# Mutating a nanobody against magnesium-dependent phosphatase-1

The target, magnesium-dependent phosphatase-1 from unclassified Betaproteobacteria: MKPYKNKKVIFDLDKTIWNCFDKHKNEIWAKQLVPPFKLESSGNVVDDVGNFCQLRSDVGYFVSEVNSRGIEISFLSVGARLNLPMEFQPSYLLLKKFGLLNFFQGDNKLLYKTARKINFLSDDIFYIFIDDSESVLSDLELKQNVLAIDAKNITTWMGLIKKVDNVLNKID

The starting nanobody, numbered sequentially rather than by an antibody scheme: QVQLQESGGGLVQAGGSLRLSCAASGNISDLYYMGWYRQAPGKEREFVAAISRSGSTYYADSVKGRFTISRDNAKNTVYLQMNSLKPEDTAVYYCASINTDYWGQGTQVTVSS

Structure prediction before any mutation:
């Protein structure tokens, strides 16, 4: 059995790392936010028009722990605005405002159109892929080199660190 | 039902200046995040500059320091001051409401050497 060339963690963003709402508390996507952003003492990020986002509890701890293991982290998400450079995309700015951007040093992608996310993966790399979309998760489960994690089923991000460690030990 | 109308385009010598205007009319209450884009022949439309309702500005690297976006909320107008123009700035310039995906019809800017 050939060892994998490398191991990586890939995150979806909306409903995986954060939840965003308009001023009437209806769920919205981060691409609908209007910069600039303000980080409130509550830990919420508020945009220029009263929309707000909440980082999921302890997700920052999980991201930091994965990084400390030397594992490359990136995001792969649908929701780019057309023809807007990455550094001005609302999702990118939001990740930066939550103080998490520096952990995402891999090949980050925001897609304008829906695409099969498995088309962005290599077969010689082992991926831990965290996403809330059932169609994405179903595609990912077809790949032997992918551990697909349903973000809806994460009880604690600390417990997920243990699962990551167990899986990484098995592929040695 | 929002109309965005650009004006101020034209022919200018390299090193010169132009000021583009984008007047908004109709149901303008949702025009928070305004921007300018440009499209040269045979190229994809590219981001130039954006301004939020509160006045925070963002620029593409290729225009930073030369172009200034601003807005006059009393006139419902967004401006792009373009200084030190280069032939590479030649394009149709489009005003856009980024948060609502409304677009103007464009204004031609041609920079001759």
């Amino acid at each position: 059995m050939k060892p994998y060339k490398n191991k990586k963690v890939i995150f979806d963003l909306d409903k995986t790392i954060w939840n965003c709402f308009d001023k009437h508390k209806n769920e919205i996507w981060a691409k609908q936010l209007v910069p600039p952003f303000k980080l409130e003492s509550s830990g919420n990020v508020v945009d220029d028009v009263g929309n707000f986002c909440q980082l999921r509890s302890d997700v920052g701890y999980f991201v930091s722990e994965v990084n400390s293991r030397g594992i490359e982290i990136s995001f792969l998400s649908v929701g780019a605005r057309l023809n807007l450079p990455m550094e001005f995309q609302p999702s990118y700015l939001l990740l930066k405002k939550f103080g998490l951007l520096n952990f995402f040093q891999g090949d980050n992608k925001l897609l304008y159109k829906t695409a099969r996310k498995i088309n962005f993966l290599s077969d010689d790399i082992f991926y831990i892929f965290i996403d809330d979309s059932e169609s994405v998760l179903s595609d990912l489960e077809l790949k032997q080199n992918v551990l697909a994690i349903d973000a809806k089923n994460i009880t604690t991000w600390m417990g997920l660190i243990k699962k990551v460690d167990n899986v990484l030990n098995k592929i040695d | 039902q929002v109309q965005l109308q650009e004006s101020g385009g034209g022919l200018v010598q390299a090193g010169g200046s132009l000021r583009l205007s984008c007047a908004a009319s109709g149901n303008i209450s949702d025009l928070y995040y305004m921007g300018w884009y440009r499209q040269a022949p045979g190229k994809e439309r590219e981001f130039v500059a954006a301004i939020s309702r509160s006045g925070s500005t963002y620029y593409a690297d290729s225009v930073k320091g030369r172009f200034t976006i601003s807005r006059d909320n009393a006139k419902n107008t967004v401006y792009l001051q373009m200084n030190s123009l280069k032939p590479e700035d030649t394009a149709v310039y489009y005003c856009a409401s980024i948060n609502t995906d409304y677009w103007g019809q464009g204004t031609q800017v041609t920079v001759s050497s």

However plausible they seem, all structures and binding effects here were computed, not measured.

Step 1. N99D put a negative charge in the binder's CDR3 loop, where N99 had only grazed target V34 and R81. Predicted binding was weaker, so the starting design was kept. The variant could not be placed reliably, leaving the loss unexplained, but a nearby arginine was evidently not enough to make an acid useful.

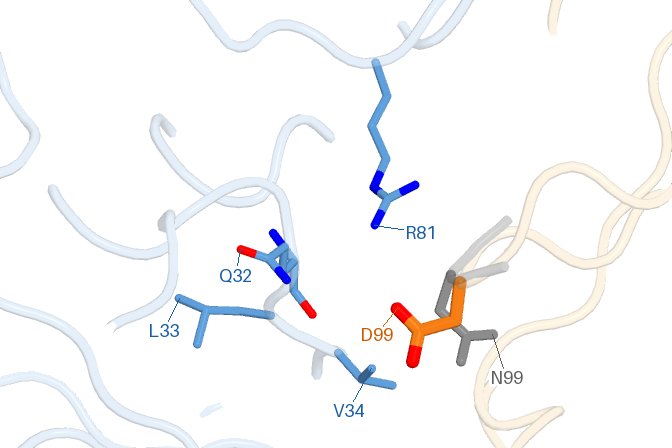
N99D overlaid on the earlier pose, with the old side chain gray, the new one orange and target residues, including V34 and R81, blue. In every panel, a dashed line is a polar contact in that particular model; the discussion ignores those that don't recur across predictions.

Step 2. D101E lengthened an acidic CDR3 side chain that had no consistent contact with the target. The variant scored above the starting design and became the best design so far. E101 formed a salt bridge with target R81 and rested against target L82. Since the charge was unchanged, the benefit probably came from the reach of one extra methylene group.

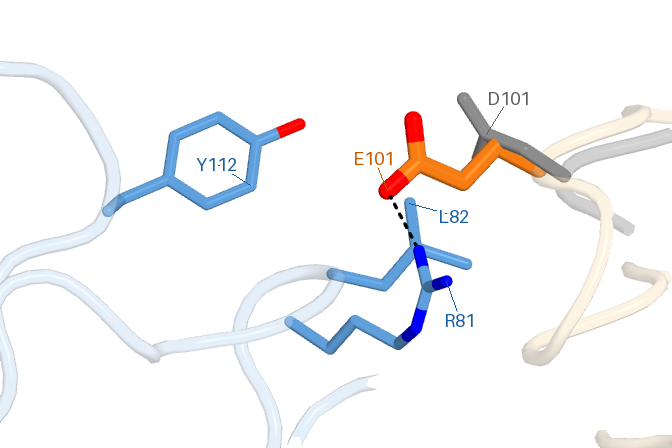
D101E beside target R81, L82 and Y112.

Step 3. Y33W enlarged an aromatic residue in CDR1 that lay against target P35. The modelled interaction got much stronger, and the mutation was carried forward with E101. W33 kept the P35 contact and also reached target L84 and P90. Elsewhere, binder N99 gained contact with target V34, while binder I98 lost contact with target L84. The broad indole ring likely covered this nonpolar patch of prolines and leucine more fully than tyrosine could.

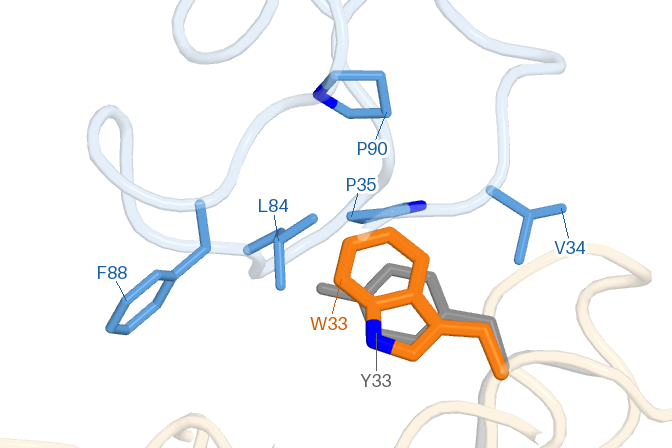
Y33W among target P35, L84, F88 and P90.

Step 4. Y32R+W33L+N99P+T100P altered CDR1 and CDR3 together. Y32 had contacted target V34 and V49, and W33 the P35, L84 and P90 patch. N99 had touched target V34 and made a backbone hydrogen bond to target R81, while T100 had no regular partner. The calculation strongly disfavored the combination, which was dropped. No dependable pose emerged. Losing both rings or constraining CDR3 with prolines could have been responsible.

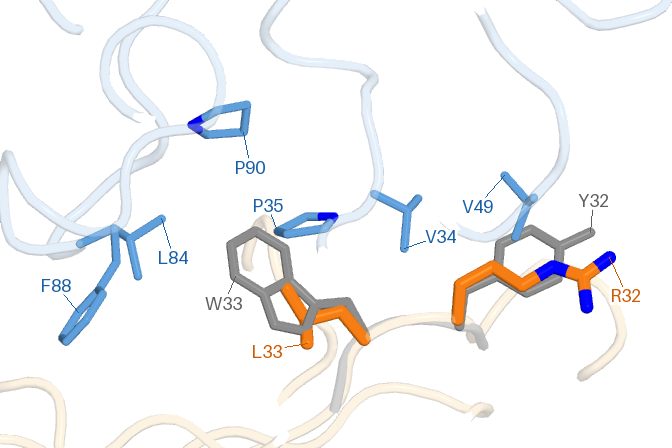
Y32R and W33L overlaid on the earlier pose, near target V34, P35, V49 and L84.

Step 5. E101R reversed the charge of the binder residue that paired with target R81. Predicted binding was far weaker, and glutamate stayed. The variant's placement was uncertain, but replacing a salt bridge with two neighboring positive charges was a likely cause. Together with step 2, this suggested that position 101 needed both negative charge and sufficient length.

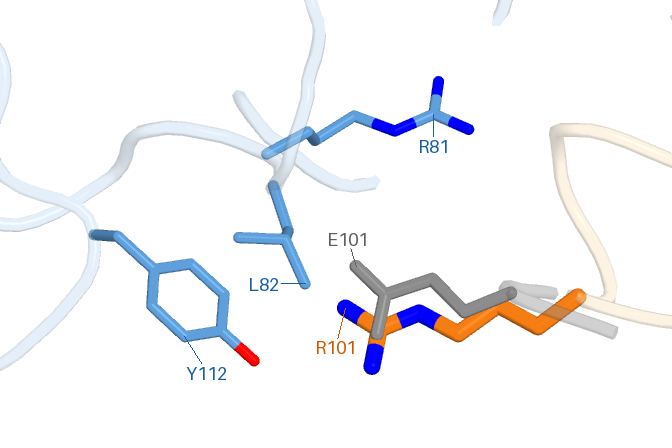
E101R beside target R81, L82 and Y112.

Step 6. R53E+S56T+N99R+E101R changed CDR2 and CDR3. In CDR2, R53 had only brushed target D48 and V49, and S56 had sat against target P36. N99 had contacted target V34 and R81, and E101 had supplied the salt bridge. The variant scored far below the best design so far and was discarded. Its contacts could not be assigned. E101R had been damaging alone, so the result said little about the other mutations.

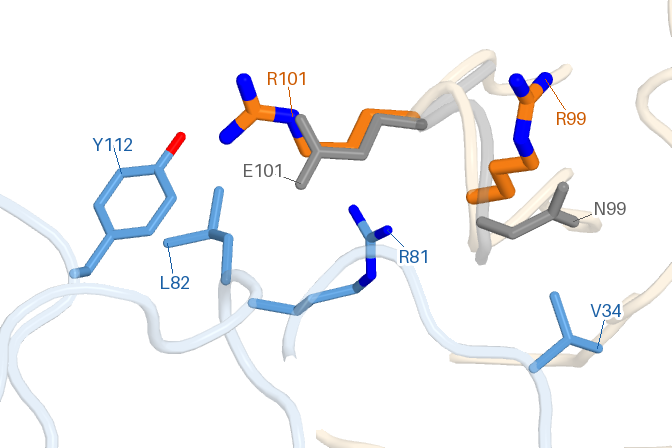
N99R and E101R overlaid on the earlier pose, near target V34, R81 and L82.

Step 7. R53Q+S56V+Y58F+A96V combined three CDR2 mutations with one at the base of CDR3. R53 had skimmed target D48 and V49, S56 had met target P36, Y58 had met target F88, and A96 had no lasting contact. The calculation favored this variant, and all four mutations were carried forward. Q53 remained peripheral, V56 kept the P36 contact, F58 reached target P35 as well as F88, and V96 grazed target L82. Binder Y37 also gained contact with target L82, and binder I98 with target R81 and L82. Less polar side chains plausibly suited this hydrophobic surface, although no single mutation could be credited.

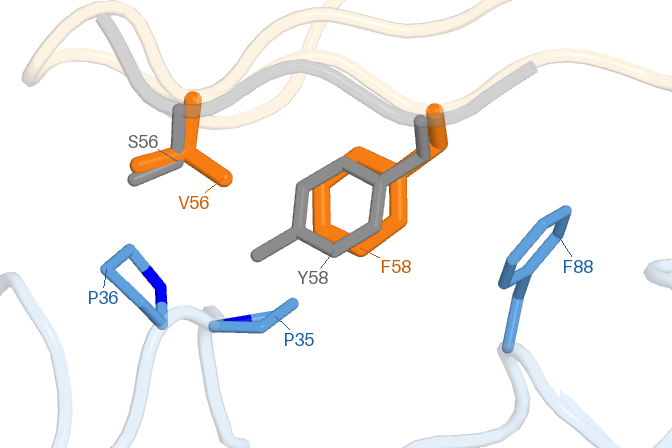
Y58F and S56V beside target P35, P36 and F88.

Step 8. Y32I+V56T+Y59W+I98F involved all three binder loops. On the target, Y32 had covered V34 and V49, V56 had met P36, Y59 had brushed F88, and I98 had leaned on R81 and L82. The modelled interaction got much weaker, so the step 7 design remained the best design so far. Without a trustworthy pose the cause was unclear, though losing the Y32 ring or crowding position 98 may have contributed.

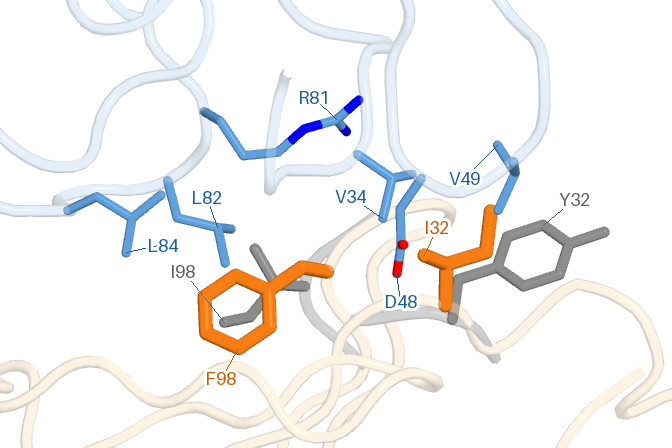
I98F and Y32I overlaid on the earlier pose, near target V34, V49, R81 and L82.

Step 9. Y32N+S52G+Y59M+V96T replaced the tyrosine lying on target V34 and V49, along with three lightly engaged residues. S52 had grazed target P35, P36 and D48, Y59 target F88, and V96 target L82. Predicted binding was much weaker, and the set was rejected. The binder shifted, none of the new residues held a steady contact, and binder I98 lost target L82. A small, polar asparagine was probably a poor substitute for the ring, but its effect was not isolated.

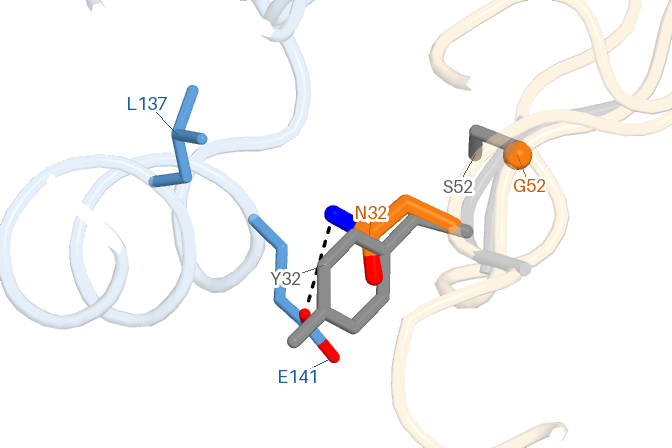
Y32N and S52G with the earlier binder overlaid on the new pose, near target L137 and E141.

Step 10. Y32D+V56T+F58H+N99Q made three binder positions more polar and lengthened a fourth. Their target partners had been V34 and V49 for Y32, P36 for V56, P35 and F88 for F58, and V34 and R81 for N99. This variant was heavily disfavored by the calculation and was not kept. It had no reliable binding position. Burying polar groups against nonpolar residues costs them their hydrogen bonds to water, which may explain the result.

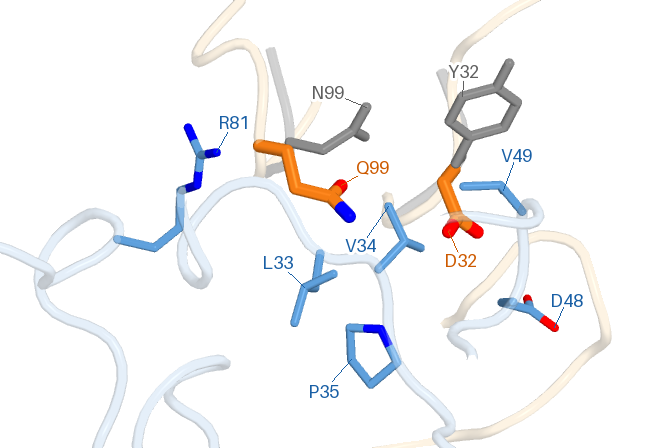
N99Q and Y32D overlaid on the earlier pose, near target V34, D48, V49 and R81.

Step 11. S54T+I98D+N99L+E101G changed a CDR2 serine hydrogen-bonded to target D48 and three CDR3 residues gathered around target R81. I98 had also touched target L82, N99 target V34, and E101 target L82 and, through a hydrogen bond, Y112. The variant scored far below the best design so far, which was retained. In a shifted pose, T54 still bonded to D48 but lost the backbone hydrogen bond, D98 only skimmed L82, and L99 and G101 had no steady partners. Binder W33 lost target P90, and binder R45 its backbone hydrogen bond to target N83. New contacts from binder Y37, V56 and F58 to target N83, P35 and L93, respectively, apparently could not offset the losses.

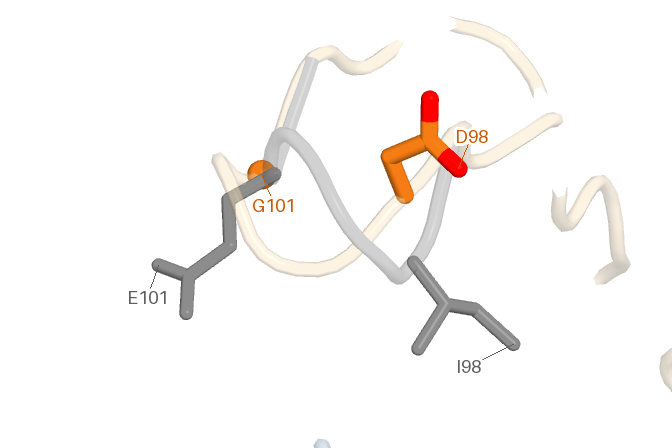
I98D and E101G with the earlier binder overlaid on the new pose and no target residue close enough to draw.

Step 12. Y32M+W33F+F58L+V96I varied side-chain size and shape while keeping hydrophobic character. On the target, Y32 had covered V34 and V49, W33 had spanned P35, L84 and P90, F58 had bridged P35 and F88, and V96 had grazed L82. The modelled interaction got far weaker, and the mutations were dropped. M32 retained only V49, F33 only P35, and L58 only F88, while I96 still scarcely reached L82. Hydrophobicity alone seemed insufficient, since each replaced ring had covered more of the target than its substitute.

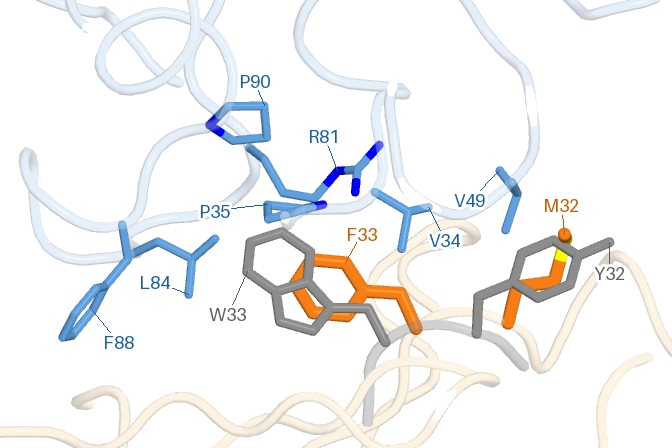
W33F and Y32M among target V34, P35, V49, L84 and P90.

Step 13. W33I+S54P+V56T+F58R altered the tryptophan on target P35, L84 and P90, together with the CDR2 residues contacting target D48 (S54), P36 (V56), and P35 and F88 (F58). The calculation strongly disfavored the set, leaving the best design so far unchanged. No convincing pose was found. Possible causes included reduced coverage at position 33, proline's inability to donate hydrogen bonds, and a charge facing a nonpolar surface.

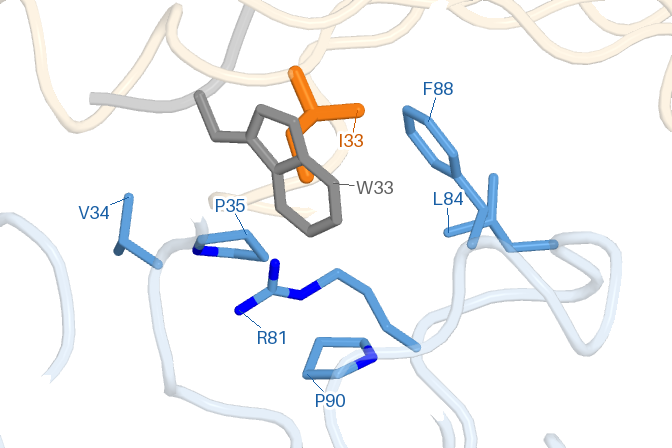
W33I among target P35, L84, F88 and P90.

Step 14. Y32D, this time alone, placed a short acid where the binder's tyrosine had rested on target V34 and V49. Predicted binding was far weaker, so Y32 stayed. The new contacts were uncertain, but this mutation could by itself have accounted for step 10. Repulsion from nearby target D48 was possible, although lost ring packing was the explanation that also fitted the combinations carrying arginine, isoleucine, asparagine or methionine here.

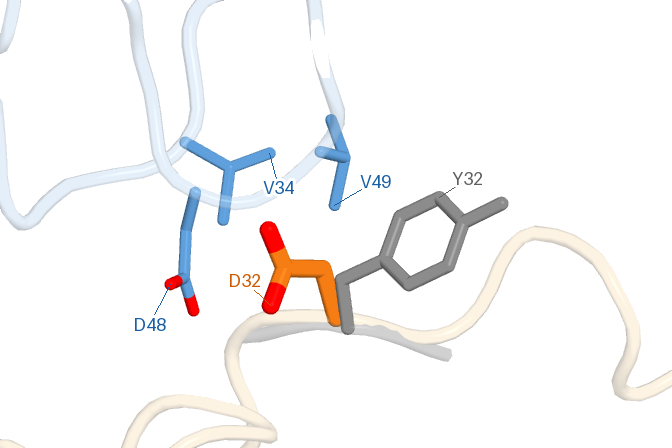
Y32D overlaid on the earlier pose, near target V34, D48 and V49.

Step 15. W33L+V96Y+I98Y+E101W removed an aromatic side chain from CDR1 and added three to CDR3. W33 had covered target P35, L84 and P90, V96 had brushed target L82, and I98 and E101 had engaged target R81 and L82, with E101 also bonding to target Y112. The variant scored far below the best design so far and was discarded. It could not be positioned with confidence. Losing W33 and the salt bridge probably hurt, and the added bulk may have crowded CDR3.

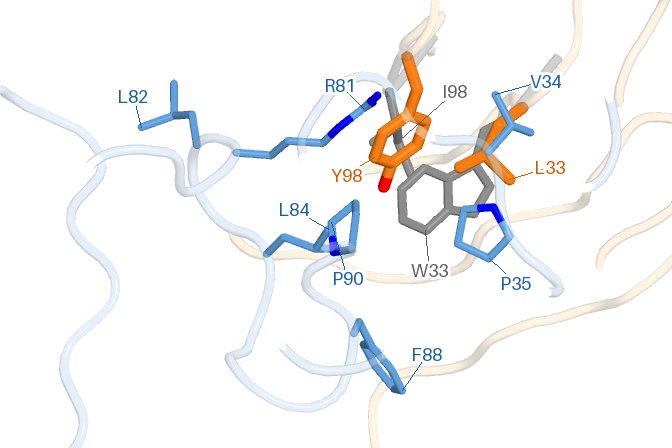
W33L and I98Y among target P35, R81, L82, L84 and P90.

The best design overall came from step 7 and carried Y33W+R53Q+S56V+Y58F+A96V+D101E. Its predicted binding was much stronger than that of the starting nanobody, and its interface was modelled with confidence.

The final sequence: QVQLQESGGGLVQAGGSLRLSCAASGNISDLYWMGWYRQAPGKEREFVAAISQSGVTFYADSVKGRFTISRDNAKNTVYLQMNSLKPEDTAVYYCVSINTEYWGQGTQVTVSS

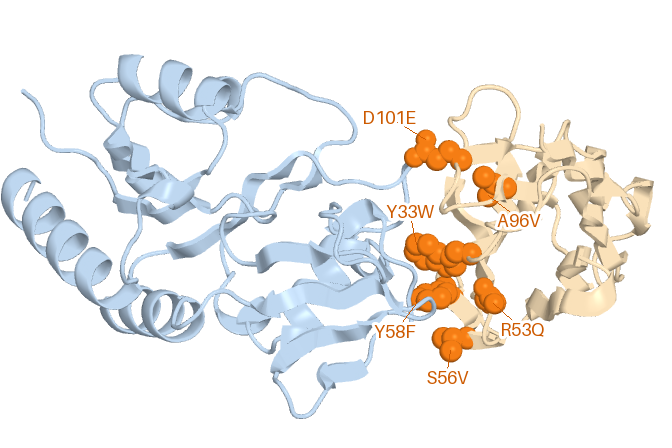
The final complex, with the target pale blue, the binder pale orange and the side chains that differ from the start as orange spheres.

Against this target, the predictions favor broad aromatic side chains on the nonpolar surface. The clearest cases are tryptophan at binder position 33, spanning target P35, L84 and P90, and tyrosine at 32, over target V34 and V49. They also favor glutamate at 101, an acid long enough to pair with target R81. Binder V56 on target P36 and binder F58 on target P35 and F88 fit the nonpolar pattern, but were favored only as a group with Q53 and V96.

In the model, binder S54 supplies hydrogen bonds to target D48, while binder I98 and N99 flank target R81. Framework residues Y37, R45, F47 and W103 contact the target stretch from L82 to F88, though none was varied. The predictions argue against aspartate at binder position 32 or 99 and arginine at 101. With less certainty, because the mutations came in groups, they also disfavor shrinking the aromatic side chains, putting polar groups on the hydrophobic patches, and adding prolines or bulky rings to CDR3.